Shaping a nanobody against a DUF5655 domain-containing protein

A glutamate in a loop of the target, a DUF5655 domain-containing protein, stands out at this site, where it meets both the nanobody's N-terminus and its CDR1 loop. The structures and binding outcomes here all come from computation, with nothing measured in an assay.

Target: MDLAFAELDFFRDGQDKLPIYLALRADFTALAPGCEVRVHKTSISFSAPRPFVYVGFPFRKNYKGWPDRHLVISFNADGPREHPQVVQSTFIRNKLYTIHAVVPYPGELDPELLGMVRFSLHYRNPSGGKT

Starting nanobody: EVQLLESGGGLVQPGGSLRLSCAASGRTFRIHAMGWFRQAPGKGREFVATIRRSDGSTYYGDSVKGRFTISRDNSKNTAYLQMNSLRAEDTAVYYCAALLVPVSIPDIPALYTYWGQGTQVTVSS

Structure prediction before any mutation:
């Protein structure tokens, strides 16, 4: 699926972060071929069919120790996650957490972090007897 | 990651020809398209040409259309730029670049994730 104008427009005031997004988009669309990419006011969601990861601008500029140029990815898990790029695990309800990770680079996503996004994909979109 | 290595630059007389190569290594399965940009002193990077991995579709900048031909050898993960009828205005550093994301019009540098270090092409008497 070709990159949409809305995706480019999302970065009109953060063009220095577009290279990070494009690398993430490549990783997430490879992880879930045919996933839907939707642009919202403050995030871009990847869904297959339910959202499994969001990409957004940092909502707090006080992520101290991180380069100014970064994006935040958000995805779900059954509990907290620990990784150098994970800055927050937020409890939502029993067996449901939102994990927030900082991505300060325009290259391939860290393999452990991509594995956590893969978990989110299947956790949000269980096969339920489907193949 | 992907690494790109350009070769084939040099000095050539007006009207001459030159062939650039760009070899990709690393996780090359991620590459959607490979292309070339050029940068003359004091100018931004200008789109030259891009070739799509899947079907070999080609895209050319207006200033080089009809004179330059981009091609690819899939077995070597290499793109080639055949430059004919060279002019002084073609003098620049030529950069190979890799596009990971399918786009309709692949002519903006910001769309490209990986870049080579560049090779100098000089067209002069």
């Amino acid at each position: 699926m070709d990159l949409a104008f809305a995706e480019l427009d999302f970065f009109r005031d953060g063009q220095d972060k577009l290279p990070i997004y494009l690398a993430l988009r490549a990783d997430f669309t490879a992880l879930a071929p045919g996933c839907e990419v939707r642009v919202h006011k403050t995030s871009i969601s990847f869904s297959a069919p339910r959202p499994f990861v969001y990409v957004g601008f940092p909502f707090r500029k006080n992520y101290k120790g991180w380069p100014d140029r970064h994006l935040v990815i958000s995805f779900n898990a059954d509990g907290p996650r620990e990784h150098p790029q994970v800055v927050q695990s937020t409890f939502i309800r029993n067996k449901l957490y939102t994990i927030h990770a900082v991505v300060p680079y325009p290259g391939e996503l860290d393999p452990e972090l991509l594995g956590m996004v893969r978990f989110s994909l299947h956790y949000r979109n269980p096969s339920g007897g489907k193949t | 990651e992907v690494q790109l290595l350009e070769s084939g630059g040099g000095l050539v007389q007006p009207g001459g020809s030159l062939r650039l190569s760009c070899a990709a290594s690393g996780r090359t399965f991620r590459i959607h398209a490979m292309g070339w940009f050029r940068q003359a002193p004091g100018k931004g990077r200008e789109f030259v040409a891009t070739i799509r991995r899947s079907d070999g579709s080609t895209y050319y900048g207006d200033s080089v259309k009809g004179r330059f031909t981009i091609s690819r050898d899939n077995s070597k993960n290499t793109a080639y730029l055949q430059m004919n009828s060279l002019r002084a205005e073609d003098t620049a550093v030529y950069y190979c670049a890799a596009l990971l994301v399918p786009v309709s019009i692949p002519d903006i540098p910001a769309l490209y994730t990986y870049w080579g270090q560049g090779t100098q092409v000089t067209v002069s008497s």

Numbering is sequential along each chain, and mutated residues always belong to the binder. Initially, binder Arg27 and Arg30 form salt bridges with target Glu108 and Asp27 respectively, while CDR3 lies against the target's N-terminus and the helix bearing Leu22, Arg25 and Ala26.

With methionine in place of Val101 and asparagine in place of Tyr114, how does binding compare with the start?

Prediction: It is far worse, and the variant cannot be placed reliably. Val101 rests against target Leu22, Arg25 and Ala26, where methionine may be too long, though Tyr114, which grazes target Gly107 and Glu108, also changes.

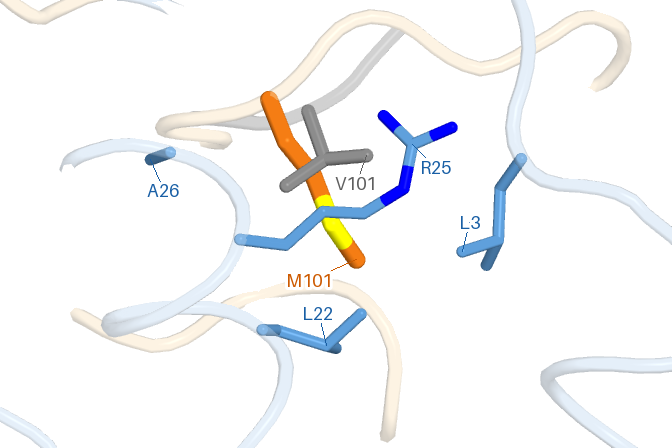
Methionine (orange) in place of Val101 (gray) is overlaid on the earlier pose beside target Leu22, Arg25 and Ala26 (blue). Dashes in these pictures mark polar contacts in a single prediction; the text follows the consensus of the predictions, so the two can differ.

How do lysine in place of Val103 and arginine in place of Ser104 affect recognition?

Prediction: Recognition suffers greatly, leaving no dependable pose. Long, charged side chains may spoil Val103's packing on target Leu3 or Ser104's hydrogen bond to target Asp2.

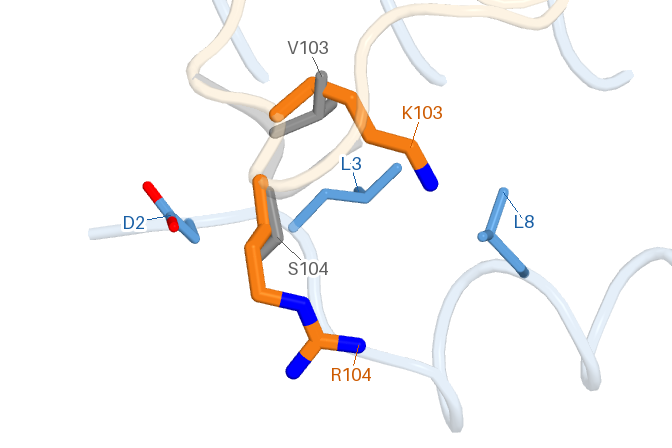
Lys103 and Arg104 are overlaid near target Asp2 and Leu3.

Would isoleucine in place of Arg27 and aspartate in place of Pro102 change binding?

Prediction: Yes, it is much weaker, with the pose uncertain. Isoleucine cannot keep the salt bridge to target Glu108, and aspartate may be repelled by target Asp2, which proline touches.

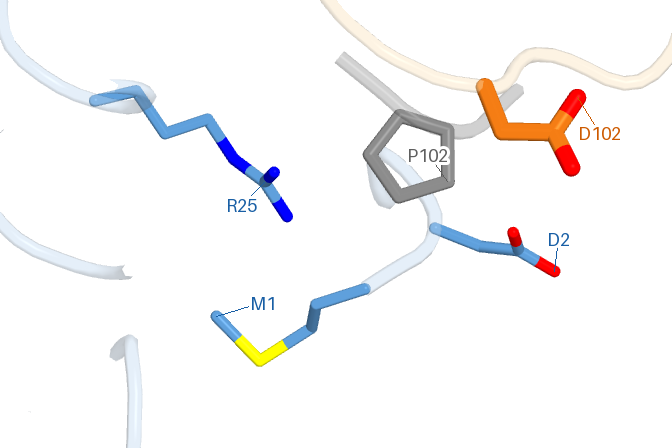
Asp102 appears with target Met1, Asp2 and Arg25.

With alanine in place of Pro102, glutamate in place of Val103 and aspartate in place of Tyr114, how does binding compare?

Prediction: It is far worse, and no clear pose emerges. The added acids may be unwelcome near target Leu3 and Glu108, but no mutation is tested alone.

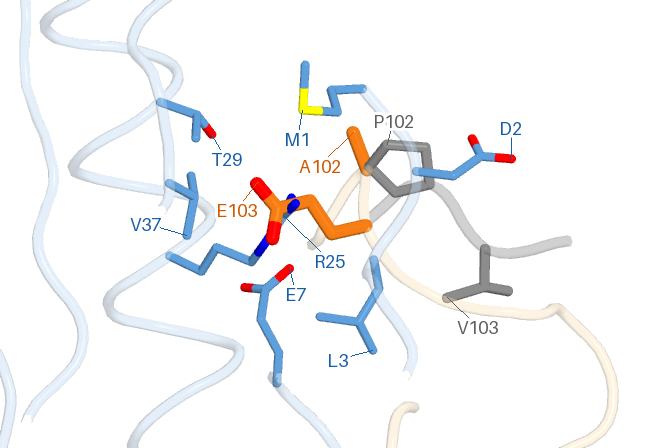
Ala102 and Glu103 are overlaid near target Asp2 and Leu3.

What do phenylalanines in place of Arg27 and Leu100 do to recognition?

Prediction: It falls sharply, with no trustworthy placement. The salt bridge from position 27 is forfeited, and a ring may not fit where Leu100 meets target Ala26.

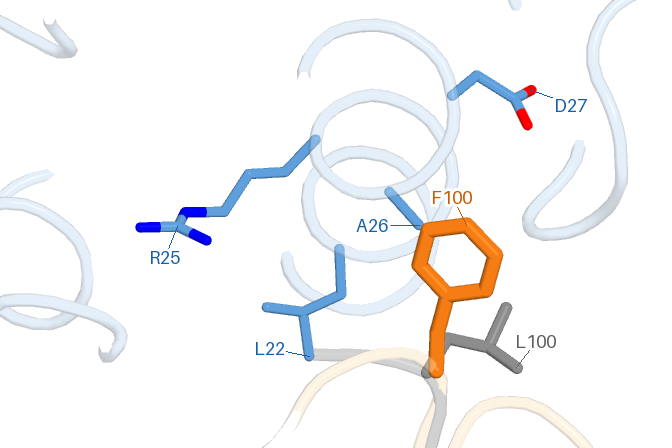
Phe100 is overlaid near target Ala26 and Asp27.

Would tyrosine in place of Arg30, arginine in place of Leu100 and histidine in place of Ser104 alter binding?

Prediction: Yes, it weakens greatly, and the pose is unresolved. The original residues engage target Asp27, Ala26 and Asp2 respectively, so the damage could lie anywhere across the site.

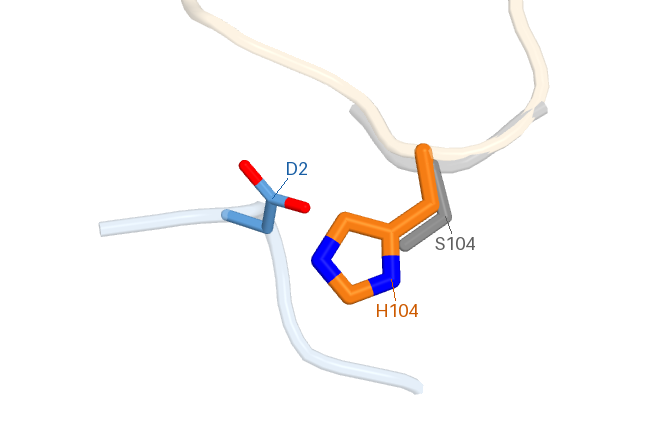
His104 is overlaid near target Asp2.

How does the binder fare with tryptophan in place of Arg53 and leucines in place of Val103 and Thr113?

Prediction: It binds far worse, without a reliable pose. Only Val103 has a firm contact to lose, with target Leu3, and the contacts do not explain so large a drop.

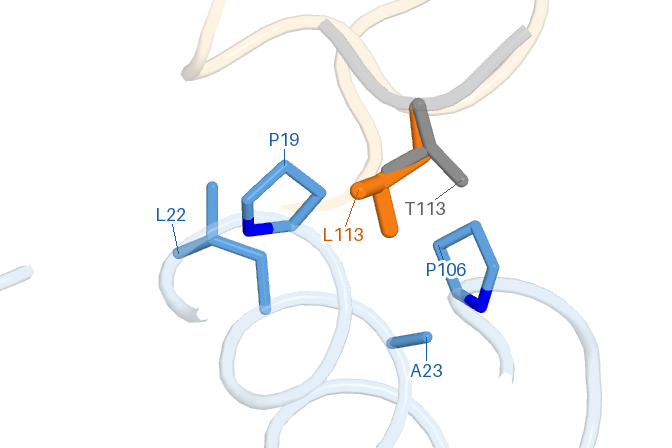
Leu113 appears with target Leu22 and Pro106.

How does recognition respond to tyrosine in place of Leu111 and isoleucine in place of Thr113?

Prediction: It suffers badly, leaving placement uncertain. Both original residues only brush target Leu22. Tyrosine may be too bulky or polar for the target leucines around position 111.

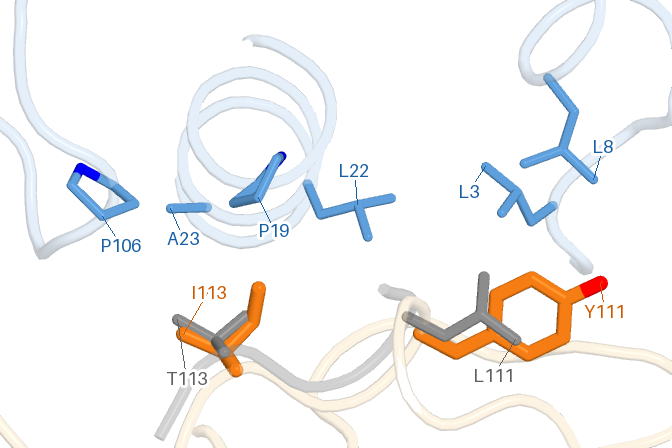
Tyr111 and Ile113 appear with target Leu3, Leu8 and Leu22.

Would tryptophans in place of Leu111 and Tyr114 make a difference?

Prediction: Yes, binding is much weaker, with no settled pose. Both original residues touch the target lightly, but light contact need not mean room for large rings.

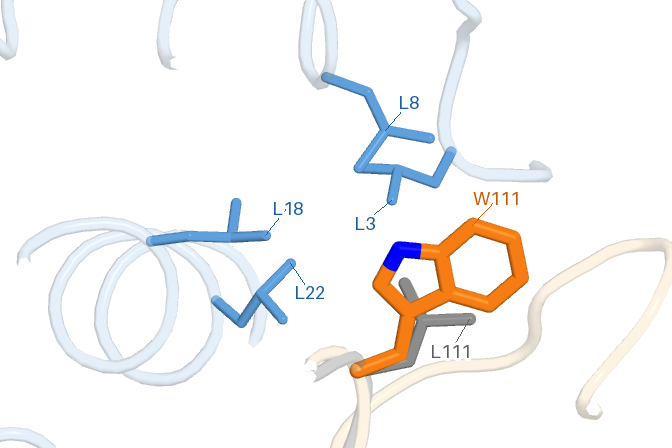
Trp111 is overlaid near target Leu3, Leu8 and Leu22.

With phenylalanine in place of Arg27 and isoleucine in place of Leu111, how does binding compare?

Prediction: It is far worse, and the arrangement is unclear. A nonpolar ring may be a poor partner for target Glu108, or isoleucine's branching may fit badly beside the target's leucines.

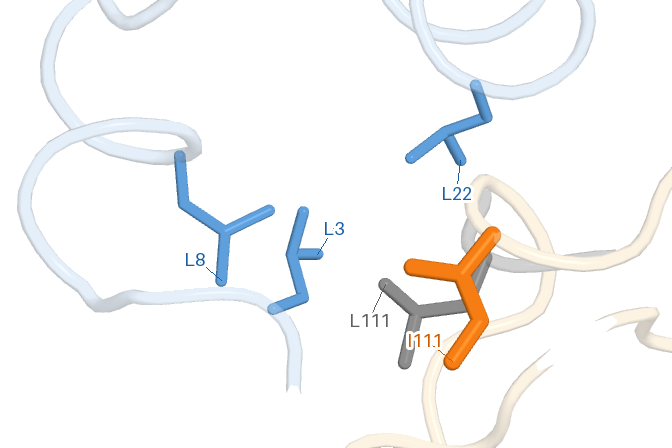
Ile111 is overlaid near target Leu3, Leu8 and Leu22.

What happens to recognition with serines in place of Arg27 and Phe29 and leucine in place of Ala110?

Prediction: Recognition improves, making this the best design so far. Ala110 only skims target Leu18 and Leu22, whereas Leu110 packs against target Gln15, Leu18 and Pro19, plausibly burying more nonpolar surface. Ser27 trades the salt bridge with target Glu108 for a hydrogen bond, and position 29 has no lasting contact either way. All three mutations carry forward, sharing the credit.

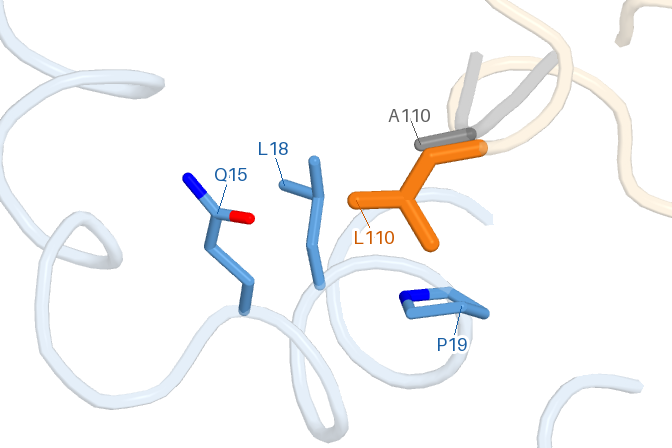
Leu110 appears with target Gln15, Leu18 and Pro19.

Would phenylalanine in place of Pro102 and threonine in place of Tyr114 change this new design's binding?

Prediction: Yes, it is far weaker, with no credible pose. A ring may crowd target Met1 and Asp2, disturbing position 102's backbone hydrogen bond to target Leu3. Losing the tyrosine may also matter.

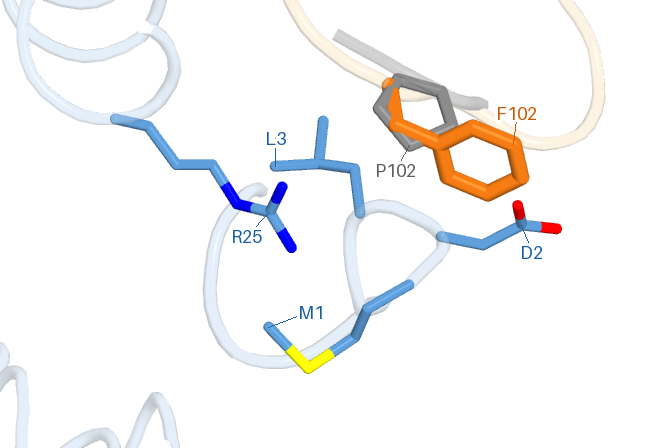
Phe102 is overlaid near target Met1, Asp2 and Leu3.

With alanine in place of Pro102 and valine in place of Thr113, how does binding compare with the best design so far?

Prediction: It is better, and both mutations are kept. Ala102 gives up target Met1 but retains the Asp2 contact and the backbone bond to Leu3. Where threonine grazes target Pro106, the similarly sized but nonpolar valine settles against target Leu22, which likely suits it. Binder Val101 leaves that leucine, while binder Arg30 gains a hydrogen bond to the backbone of target Ala23.

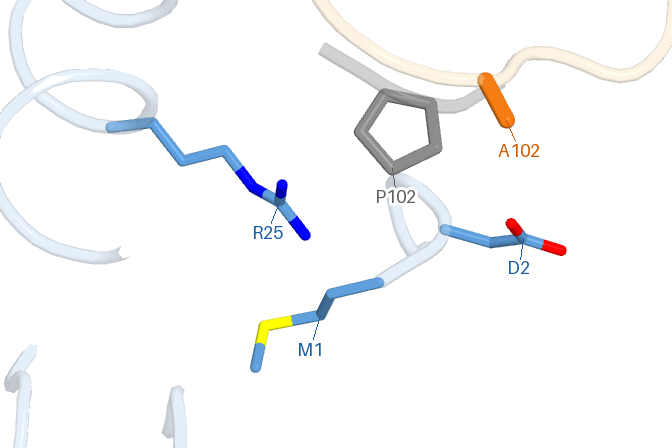
Ala102 appears with target Met1, Asp2 and Arg25.

How do threonine in place of Ser27 and glycine in place of Ala102 affect recognition?

Prediction: It improves, and both mutations carry forward. Thr27 keeps the hydrogen bond to target Glu108 and adds packing there, presumably through its methyl group. Gly102 preserves the backbone bond to target Leu3, while binder Val101 takes over contact with target Asp2.

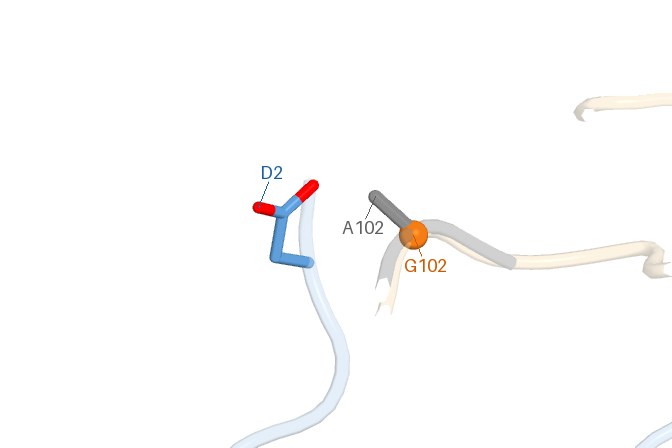
Gly102 appears with target Asp2.

Would glutamate in place of Leu100 and phenylalanine in place of Tyr114 alter binding?

Prediction: Yes, it weakens severely, and the pose becomes doubtful. Glutamate brings charge to a nonpolar contact with target Ala26, next to acidic Asp27, which may be costly. The lost tyrosine hydroxyl could contribute too.

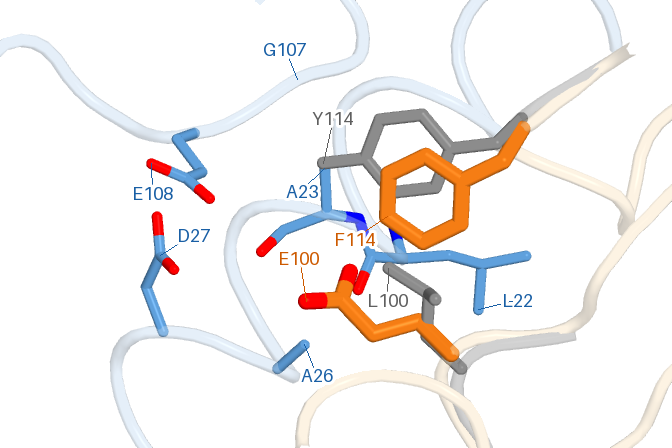
Glu100 and Phe114 are overlaid near target Ala26, Asp27 and Glu108.

How does the binder fare with phenylalanine in place of Ser29, proline in place of Gly102 and leucine in place of Ile105?

Prediction: It binds worse than the best design so far. Proline regains target Met1 and Asp2, but binder Val101 exchanges target Asp2 and Leu3 for Ala26, and binder Arg30 swaps its bond to target Ala23 for a salt bridge with Glu108. Proline may shift the loop unfavorably, though positions 29 and 105, lacking steady contacts before or after, could act indirectly.

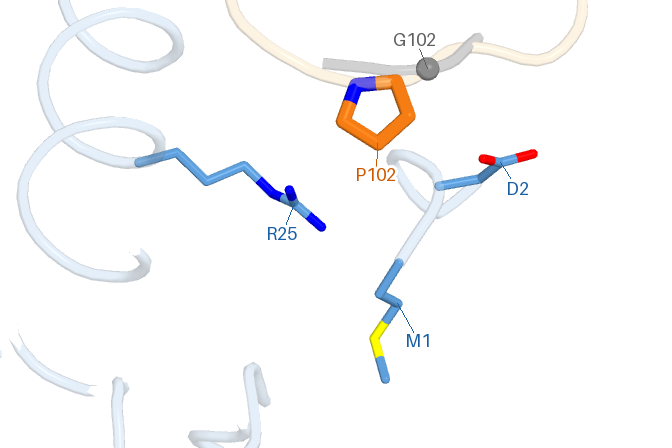
Pro102 appears with target Met1, Asp2 and Arg25.

What do glutamine in place of Leu110 and alanine in place of Leu111 do to recognition?

Prediction: It suffers greatly, with no reliable placement. The variant probably loses nonpolar cover over target Pro19 and the target leucines that Leu111 brushes.

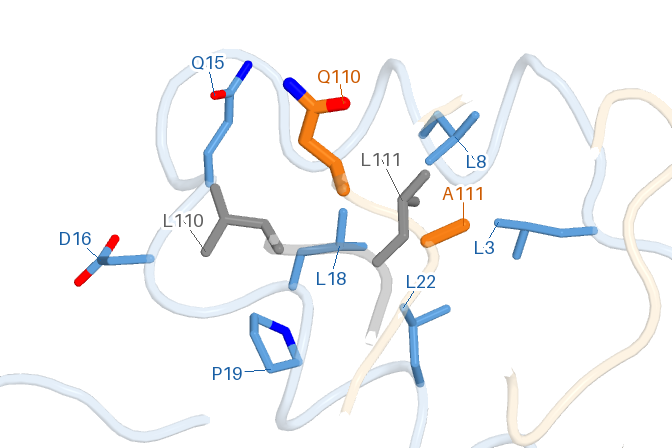
Gln110 and Ala111 appear with target Gln15, Pro19 and Leu22.

Would tryptophans in place of Val101 and Val103 and lysine in place of Leu110 change binding?

Prediction: Yes, it is far weaker, and no convincing pose remains. Both valines sit against target Leu3, where large rings may not fit, and lysine puts a charge where leucine meets target Gln15 and Pro19.

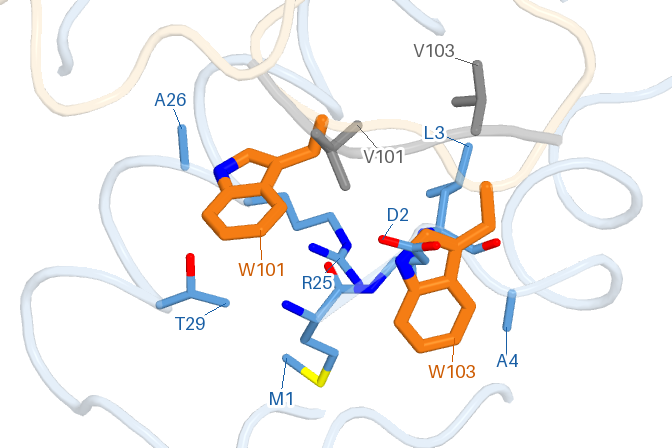
Trp101 and Trp103 are overlaid near target Asp2, Leu3 and Arg25.

The best design overall carries Thr27, Ser29, Gly102, Leu110 and Val113. Its interface is modelled with confidence, and it is predicted to bind far better than the start.

Final nanobody: EVQLLESGGGLVQPGGSLRLSCAASGTTSRIHAMGWFRQAPGKGREFVATIRRSDGSTYYGDSVKGRFTISRDNSKNTAYLQMNSLRAEDTAVYYCAALLVGVSIPDIPLLYVYWGQGTQVTVSS

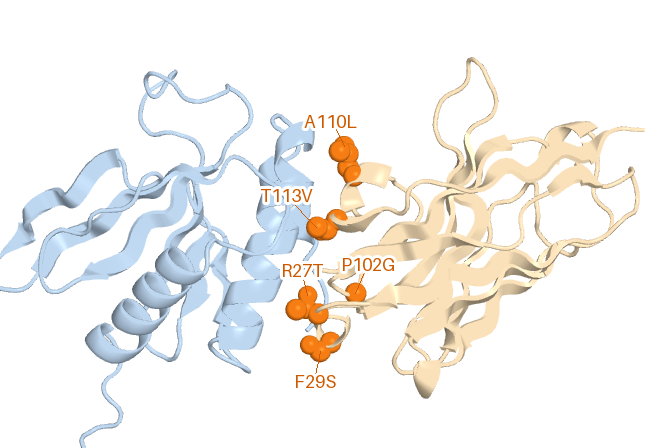
The final complex shows the target in pale blue, the binder in pale orange and the changed side chains as orange spheres.

Against this target, the predictions favor a compact CDR3 segment along the target's N-terminus: valines at binder positions 101 and 103 against target Leu3, with a small residue at 102 keeping the backbone hydrogen bond. They favor moderate nonpolar side chains along the helical surface, with binder Leu100 on target Ala26, Leu110 on target Gln15 and Pro19, and Val113 on target Leu22 and Pro106. In CDR1 they favor a small hydroxyl side chain at 27, joining binder Glu1 at target Glu108, and Arg30 paired with target Asp27.

They disfavor variants with large rings at binder positions 100 to 103 or 111, charges at 100, 102, 103 or 110, a nonpolar residue at 27, or a replacement for Leu111 or Tyr114. Because every variant combines mutations, these preferences are inferred from groups of changes.